Engineer: The target is a tautomerase family protein from Gilliamella: MPLIDIYYTNNNFESKRKIIADTVYSSLREILNVKEGAKFIYFHYFKSGDCITPEQLWDISYSNNFIFIKITMNKGRTQQSKLQLYYKIAEQISQQLDISIDDVAICLIENEPVNWSFGGGKMQFVA

The starting antibody Fv, with each chain numbered sequentially, is: VH: QVQLQESGPGLVAPSQSLSITCTVSGFSLSNLHVNWVRQPPGKGLEWLGMITSSGRTFYNSALKSRLSISKDNSKSQVFLKMNSLHTDDTARYYCAREGYDALGYWGQGTTLTVSS VL: DIVLTQSPASLSASVGETVTITCRASGNIDLFLAWYQQKQGKSPQLLVYSASNLVDGVPSRFSGSGSGTQYSLKINSLQPEDFGSYYCQHFHFRISTFGGGTKLEIK

Co-folded model of the target and the binder:
């Protein structure tokens, strides 16, 4: 059950939030076999001046179409499946939003089942 | 459907320049990266270089001084230019779209013969 | 620069046999390796990416494996349509290189 935060600065993506969310979640299901269930997807719009991002990082060129996707989930996925996930998300977002694949950045944060509480002050992932 | 198609001069004299055009469809050059690969007759594949969605270029170090890759996003065309040709440049030249740190979609290739 | 060494350079086998082609890298390539099939007169076709991920539509008798500097492509129960040349490929910071190729001939 991943927690997904999506950060963007291009206000034109406001009308595309559902497409972005569905793409990220379906990629998680297809590549990482995330079970159908609760979606925790948060959109974070930042107006010009509220974000500082480089124009270029190594061989990567960013524009004002930059999207940052932070995914927090339980550990246990392989390097190969993470690479598949990153490319699948980036290619699909690039296609659906008509933006450069370089503008899609992803950070995967893995933690332990004991690090989650979904409510009630309890650890729902711990049997 | 993703397609790539190369077109070039076929026959060129030594010391001249090569220009090959890759015409793409089914994706935008402003969004995805394209690579160039060649294959001399009876020999293996040789990576030549690539152009990114933003227009940055990267080249095989052994050939870098003679290569130039450019594109026109509005025409869906990628261009390979090679200067100072010699007979060892005789090969089939391919363009290919990058994906999954690999080349998933290839053109049919176009043959260049360098001969007097 | 990473150098990929494929072996064997050529291989003859009968239909139904299992064959293994190897690709050795001059340094650790961290699973960033692809395999291609090229039938005579045709463009290369991607079989495997990220060392072990089979492209959709590629027969399950193909499998990729390996880590670090040593990688293999295995073809179980060889079919007549499997003859041709096979290439491994590595990317390194937007720079790519191919192995020298393996020609697979049917006895």
């Amino acid at each position: 059950m991943p927690l997904i935060d999506i950060y963007y600065t291009n206000n034109n993506f406001e009308s595309k939030r559902k497409i972005i969310a569905d793409t990220v979640y379906s990629s998680l299901r297809e590549i990482l076999n995330v079970k159908e269930g609760a979606k925790f997807i948060y959109f974070h719009y930042f107006k010009s001046g509220d974000c500082i991002t480089p124009e270029q990082l190594w061989d990567i060129s960013y524009s004002n179409n930059f999207i940052f996707i932070k995914i927090t989930m339980n550990k246990g996925r392989t390097q190969q499946s993470k690479l598949q996930l990153y490319y699948k998300i980036a290619e699909q977002i690039s296609q659906q939003l008509d933006i450069s694949i370089d503008d899609v950045a992803i950070c995967l944060i893995e933690n332990e089942p004991v690090n989650w509480s979904f409510g009630g002050g309890k650890m729902q992932f711990v049997a | 459907q993703v397609q790539l198609q190369e077109s070039g001069p076929g026959l060129v004299a030594p010391s001249q320049s090569l220009s090959i055009t890759c015409t793409v469809s089914g994706f935008s050059l402003s969004n995805l990266h394209v690579n160039w690969v060649r294959q001399p007759p009876g020999k293996g594949l040789e990576w030549l270089g690539m152009i990114t969605s933003s227009g940055r270029t990267f080249y095989n170090s052994a050939l870098k001084s003679r290569l130039s890759i450019s594109k026109d996003n509005s025409k869906s065309q990628v261009f390979l230019k090679m200067n100072s040709l010699h007979t060892d440049d005789t090969a089939r030249y391919y363009c290919a779209r990058e994906g999954y740190d690999a080349l998933g979609y290839w053109g049919q290739g176009t043959t260049l013969t360098v001969s007097s | 620069d990473i150098v990929l060494t494929q072996s064997p350079a050529s291989l003859s086998a009968s239909v139904g046999e299992t064959v293994t082609i190897t690709c050795r890298a001059s340094g650790n390539i961290d699973l960033f390796l692809a395999w291609y099939q090229q039938k005579q007169g045709k463009s290369p076709q991607l079989l495997v990416y990220s060392a072990s991920n089979l492209v959709d539509g590629v027969p399950s008798r193909f499998s990729g494996s390996g880590s670090g500097t040593q990688y293999s492509l295995k073809i179980n129960s060889l079919q007549p349509e499997d003859f041709g040349s096979y290439y491994c490929q590595h990317f390194h910071f937007r720079i790519s290189t191919f192995g020298g190729g393996t020609k697979l001939e049917i006895k």

Analyst: Every structure and outcome here is computed, and none comes from a binding measurement.

Engineer: Heavy Ser53 hydrogen-bonds to target Ser100, and heavy Tyr100 rests against target Tyr87. Does heavy Ser53Asn/Tyr100Arg weaken binding?

Analyst: Yes, predicted binding is far weaker, with no reliable placement on the target. Losing either the small hydroxyl side chain or the aromatic contact could be responsible.

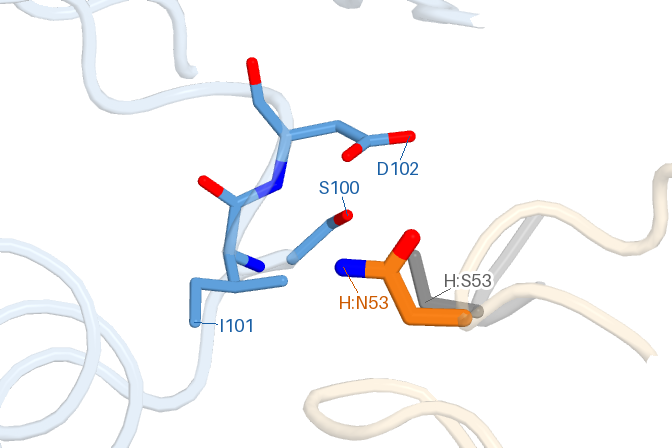
Heavy Ser53Asn overlaid on the earlier pose, with the old side chain gray, the new one orange, and target Ser100, Ile101 and Asp102 blue. In every panel, a dashed line is a polar contact in that particular model; the text follows the consensus of the predictions, so the two can differ.

Engineer: Heavy Arg97 forms a salt bridge with target Glu91, while light Ser50 grazes target Gln80 and Leu83. Is heavy Arg97Ser/light Ser50Gly worth pursuing?

Analyst: No, it is predicted to bind far worse, and its docking is uncertain. Serine cannot supply the salt bridge, though the glycine may also matter.

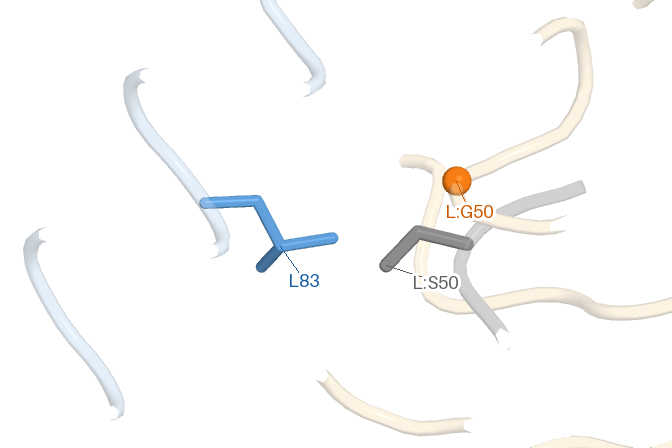
Light Ser50Gly beside target Leu83.

Engineer: Heavy Asn31 hydrogen-bonds to target Asp98, and heavy Arg56 to the backbone of target Trp58 and Asp59. Does heavy Asn31Asp/Arg56Leu gain or lose affinity?

Analyst: It loses much of its predicted affinity, and no convincing complex emerges. Aspartate may repel target Asp98, but these paired changes cannot be judged separately.

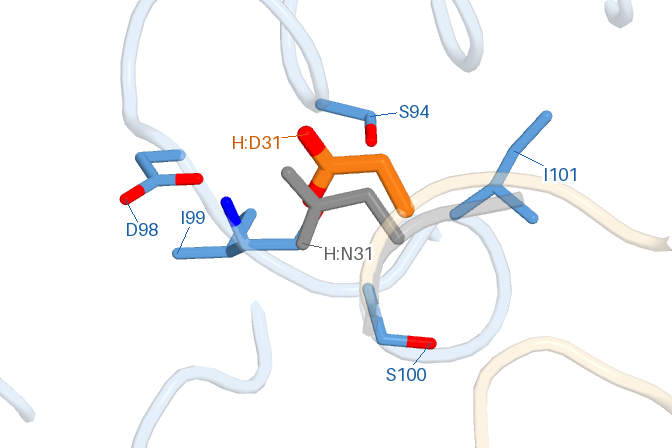
Heavy Asn31Asp overlaid on the earlier pose, near target Asp98 through Ile101.

Engineer: Light Leu31 lies against target Gln79. Weaker or stronger with light Leu31Ile?

Analyst: Far weaker in the prediction, with no dependable pose. Both residues are hydrophobic, so isoleucine's branching nearer the backbone probably fits this loop poorly.

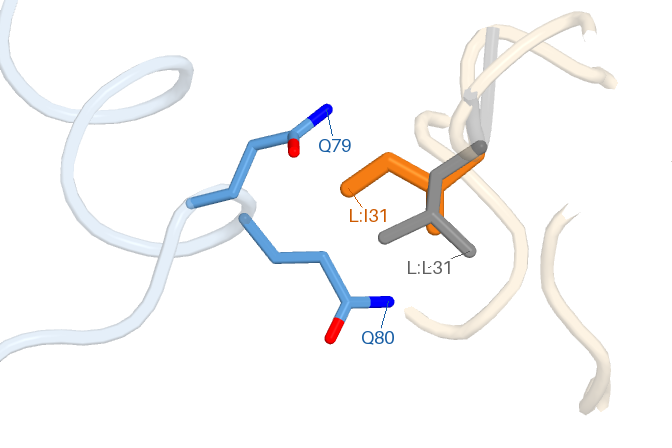
Light Leu31Ile overlaid on the earlier pose, beside target Gln79 and Gln80.

Engineer: Heavy Arg97Met/light Ser52Leu replaces the salt-bridge partner of target Glu91 and a hydrogen-bond partner of target Gln80. Does binding improve on the best design so far?

Analyst: No, predicted binding declines sharply, leaving the placement unresolved. Methionine lacks the charge and leucine the hydroxyl, and either loss might explain it.

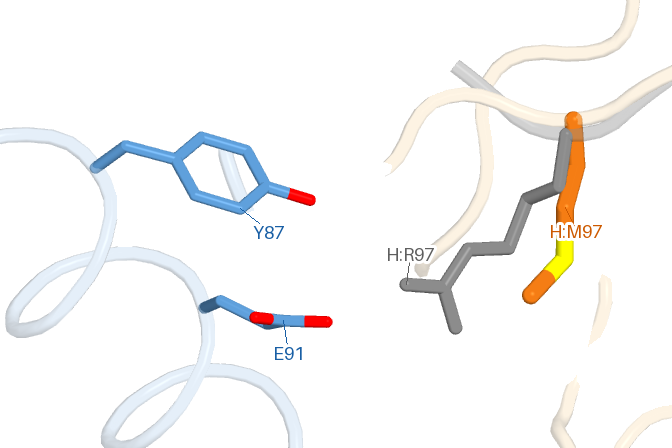
Heavy Arg97Met overlaid on the earlier pose, near target Tyr87 and Glu91.

Engineer: The backbone of light Asp30 hydrogen-bonds to target Gln79, and light Arg94 pairs with target Asp102 while touching Asp59. Does light Asp30Thr/Arg94His outperform the best design so far?

Analyst: It underperforms in the model and has no trustworthy pose. Histidine, shorter and mostly neutral, probably cannot keep the salt bridge, although threonine may contribute.

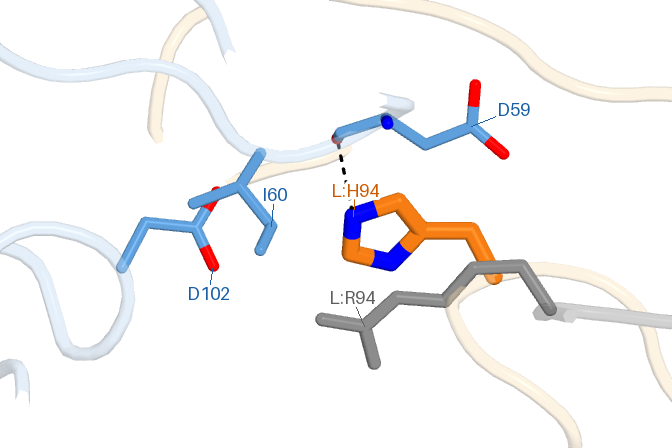
Light Arg94His with target Asp59, Ile60 and Asp102.

Engineer: Heavy Ser30 brushes target Ser100, and light His92 has no consistent target contact. Does heavy Ser30Thr/light His92Tyr make a weaker binder?

Analyst: Yes, weaker by prediction, with an uncertain binding position. Such sparse contacts don't explain the loss.

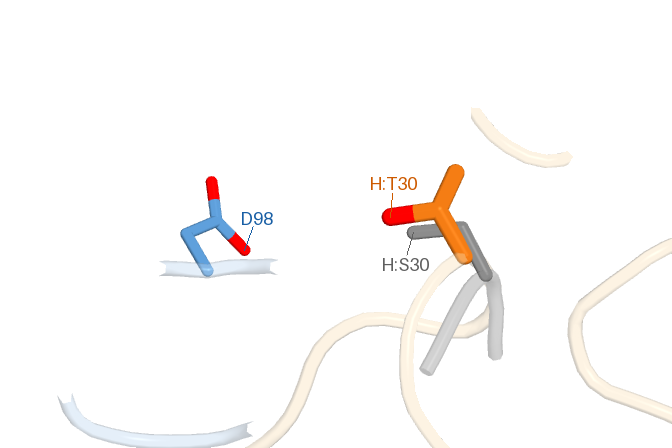
Heavy Ser30Thr near target Asp98.

Engineer: Heavy Gly99, in CDR-H3, only just reaches target Tyr87. Is heavy Gly99Ile worth pursuing?

Analyst: Yes, it is predicted to bind better and is carried forward. Isoleucine sits against target Tyr87, and heavy Tyr100 gains contact with target Gln84. The added hydrophobic side chain plausibly fills space beside the target helix.

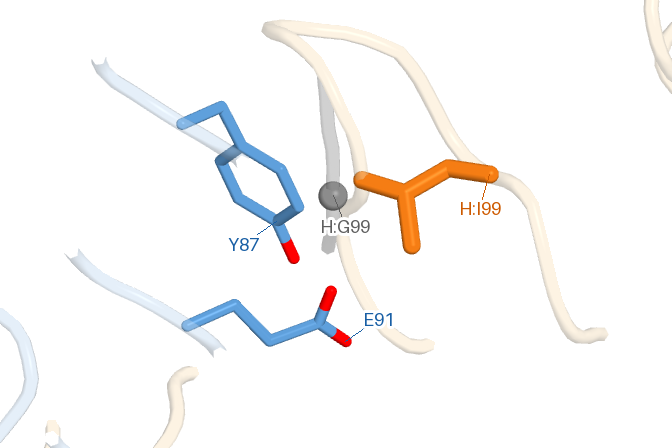
Heavy Gly99Ile with target Tyr87 and Glu91.

Engineer: Heavy Phe58Tyr/Ile99Trp replaces that isoleucine and a CDR-H2 ring touching target Asp59. Does affinity rise or fall?

Analyst: Predicted affinity rises, and both changes stay. Tyrosine keeps the contact, tryptophan only skims target Tyr87 and Glu91, and heavy Asn31 stops packing against target Asp98. A hydroxyl may suit the acidic neighbor, but the contacts don't clearly explain the gain.

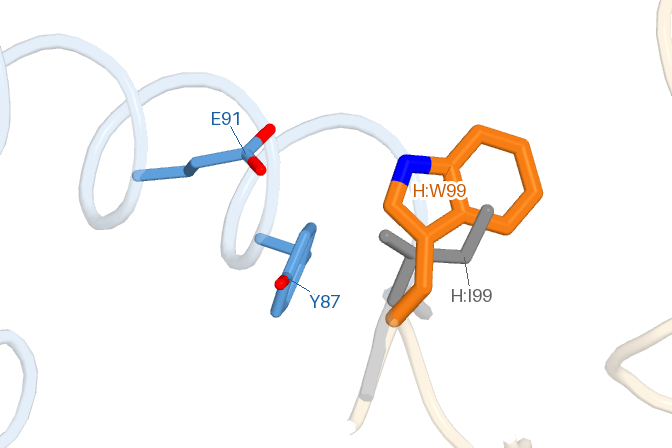
Heavy Ile99Trp with target Tyr87 and Glu91.

Engineer: Heavy Leu32 leans on target Ile101. Weaker or stronger with heavy Leu32Phe/Trp99Ile, which also removes that lightly touching tryptophan?

Analyst: Weaker, as modelled. Phenylalanine reaches target Glu91, Gln95 and Ile101, and isoleucine again meets target Tyr87, but heavy Arg56 loses its hydrogen bond to the target Asp59 backbone. The larger ring may shift the fit, or the tryptophan may be missed.

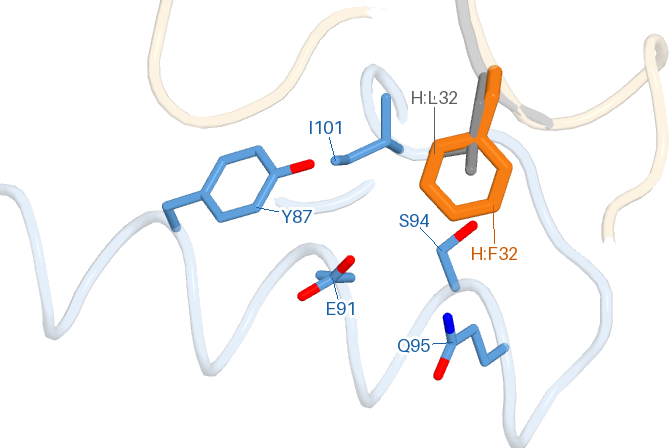
Heavy Leu32Phe near target Glu91, Gln95 and Ile101.

Engineer: Light Asp30 bonds through its backbone to target Gln79, and light Ser50 skirts target Gln80 and Leu83. Does light Asp30Tyr/Ser50Leu improve on the best design so far?

Analyst: No, computed binding declines. Tyrosine retains the backbone bond, and leucine meets target Leu83 and Gln84. Light Phe32 gains contact with target Leu83 and light Asn53 bonds to target Gln80, but heavy Arg56 again loses its bond to the target backbone. The added bulk may disturb the fit elsewhere.

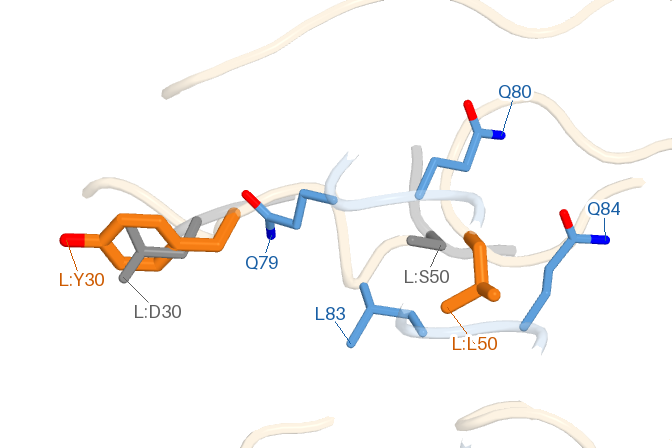
Light Asp30Tyr/Ser50Leu with target Gln79, Gln80, Leu83 and Gln84.

Engineer: Heavy Arg56 hydrogen-bonds to target Gln56 and the Asp59 backbone, while light Asn53 grazes target Gln80 and Gln84. Does heavy Arg56Gly/light Asn53Leu outperform the best design so far?

Analyst: It does in the prediction, and both changes are kept. Glycine makes no lasting contact, but leucine lies against target Gln80 and Gln84, and light Ser50 gains a backbone hydrogen bond to target Gln80. Closer packing on the helix may outweigh the lost bonds, though neither change is isolated.

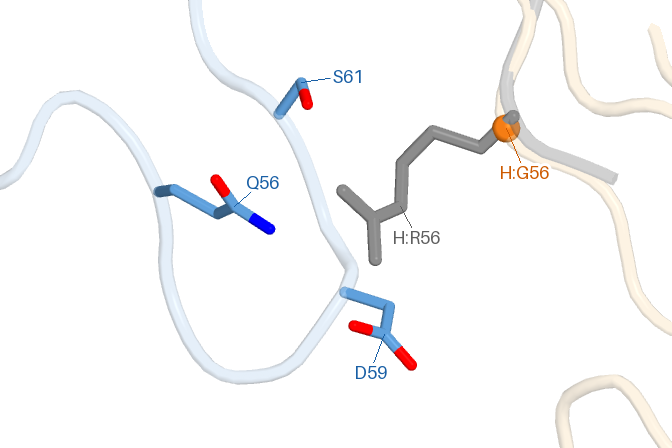
Heavy Arg56Gly with target Gln56, Asp59 and Ser61.

Engineer: Heavy Ser54 now lightly touches target Ser61, and light Tyr49, in the framework, hydrogen-bonds to target Gln84. Does heavy Ser54Tyr/light Tyr49Asn weaken binding?

Analyst: Yes, greatly in the model, which finds no settled pose. The new tyrosine may crowd the target loop, or asparagine may fall short of target Gln84.

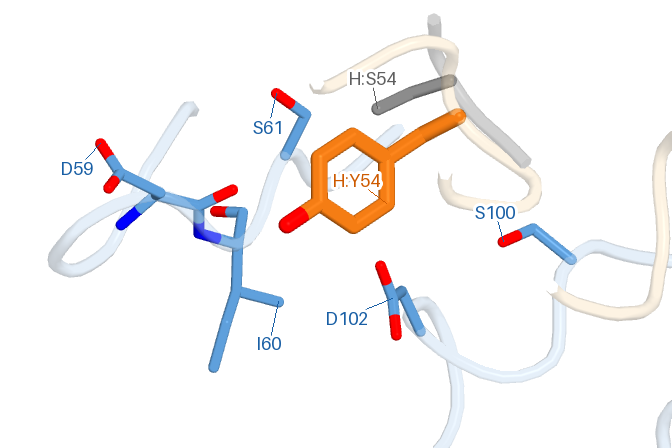
Heavy Ser54Tyr overlaid on the earlier pose, near target Asp59, Ile60 and Ser61.

Engineer: Heavy Asn31 hydrogen-bonds to target Asp98 and the backbone of target Ser100 and Ile101. Is heavy Asn31Asp alone worth pursuing?

Analyst: No, predicted binding is far worse, with no credible docking. Aspartate replaces a hydrogen-bond donor with a negative charge beside target Asp98, a likely cause that also fits the earlier paired change.

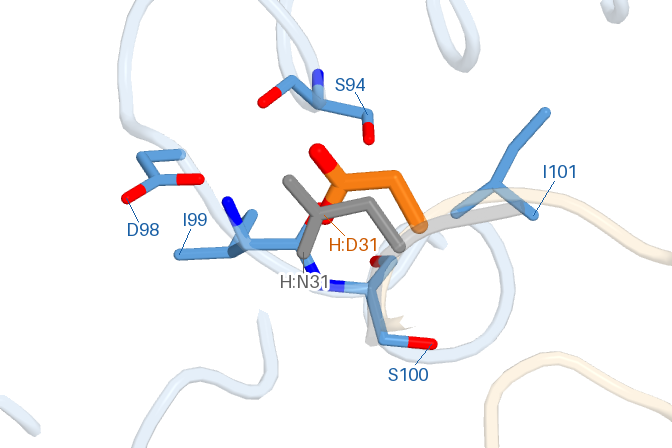
Heavy Asn31Asp overlaid on the earlier pose, with target Ser94 and Asp98 through Ile101.

Engineer: Heavy Ser28 has marginal contact with target Asp98. Does heavy Ser28His gain or lose affinity?

Analyst: Neither; predicted affinity is about the same, so serine stays. Histidine hydrogen-bonds to target Asp98, perhaps merely replacing a bond to water.

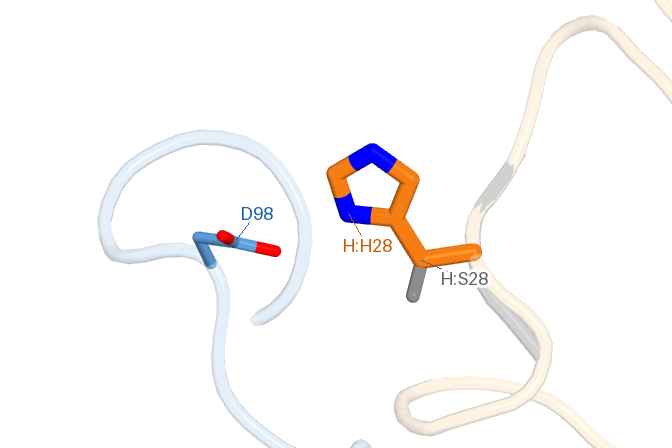
Heavy Ser28His beside target Asp98.

Engineer: Heavy Thr52 scarcely reaches target Asp102. Weaker or stronger with heavy Thr52Ser?

Analyst: Neither, by prediction, and threonine stays. Serine has no persistent contact, suggesting that the original one contributes little.

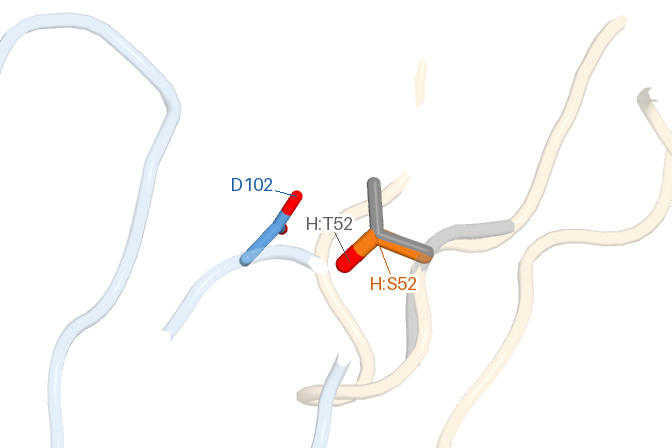
Heavy Thr52Ser near target Asp102.

Engineer: Which design is best overall?

Analyst: The one with heavy Arg56Gly/Phe58Tyr/Gly99Trp and light Asn53Leu, which has a confidently modelled interface and far better predicted binding than the start: VH: QVQLQESGPGLVAPSQSLSITCTVSGFSLSNLHVNWVRQPPGKGLEWLGMITSSGGTYYNSALKSRLSISKDNSKSQVFLKMNSLHTDDTARYYCAREWYDALGYWGQGTTLTVSS VL: DIVLTQSPASLSASVGETVTITCRASGNIDLFLAWYQQKQGKSPQLLVYSASLLVDGVPSRFSGSGSGTQYSLKINSLQPEDFGSYYCQHFHFRISTFGGGTKLEIK

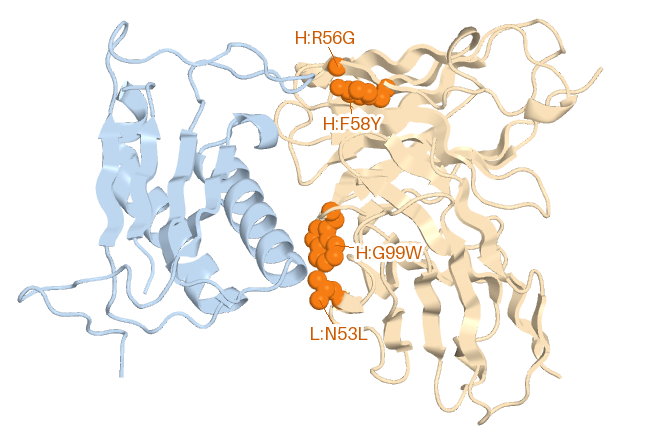
The final complex, with the target pale blue, the binder pale orange and the changed side chains as orange spheres.

Engineer: What does this target want from a binder?

Analyst: At the target's loops, the predictions favor a neutral amide at heavy 31 beside target Asp98, leucine at heavy 32 against target Ile101, and a small hydroxyl at heavy 53 for target Ser100. In the best design, heavy Tyr58 and His33 also hydrogen-bond to target Asp59 and Asp102, respectively. Arginines at heavy 97 and light 94 complement target Glu91 and Asp102.

Along the helix, they favor aromatic heavy Tyr100 over target Leu83, Gln84 and Tyr87, a bulky hydrophobic residue at heavy 99, and leucines at light 31 and 53 near target Gln80. Light Tyr49 and Ser52 supply hydroxyls for target Gln84 and Gln80.

The clearest things to avoid are aspartate at heavy 31 and isoleucine at light 31. Removing the salt bridges or enlarging heavy 32, heavy 54 or light 50 also looks unfavorable, although that evidence, like many of these preferences, comes from paired changes. Extra contacts alone do not ensure better predicted binding.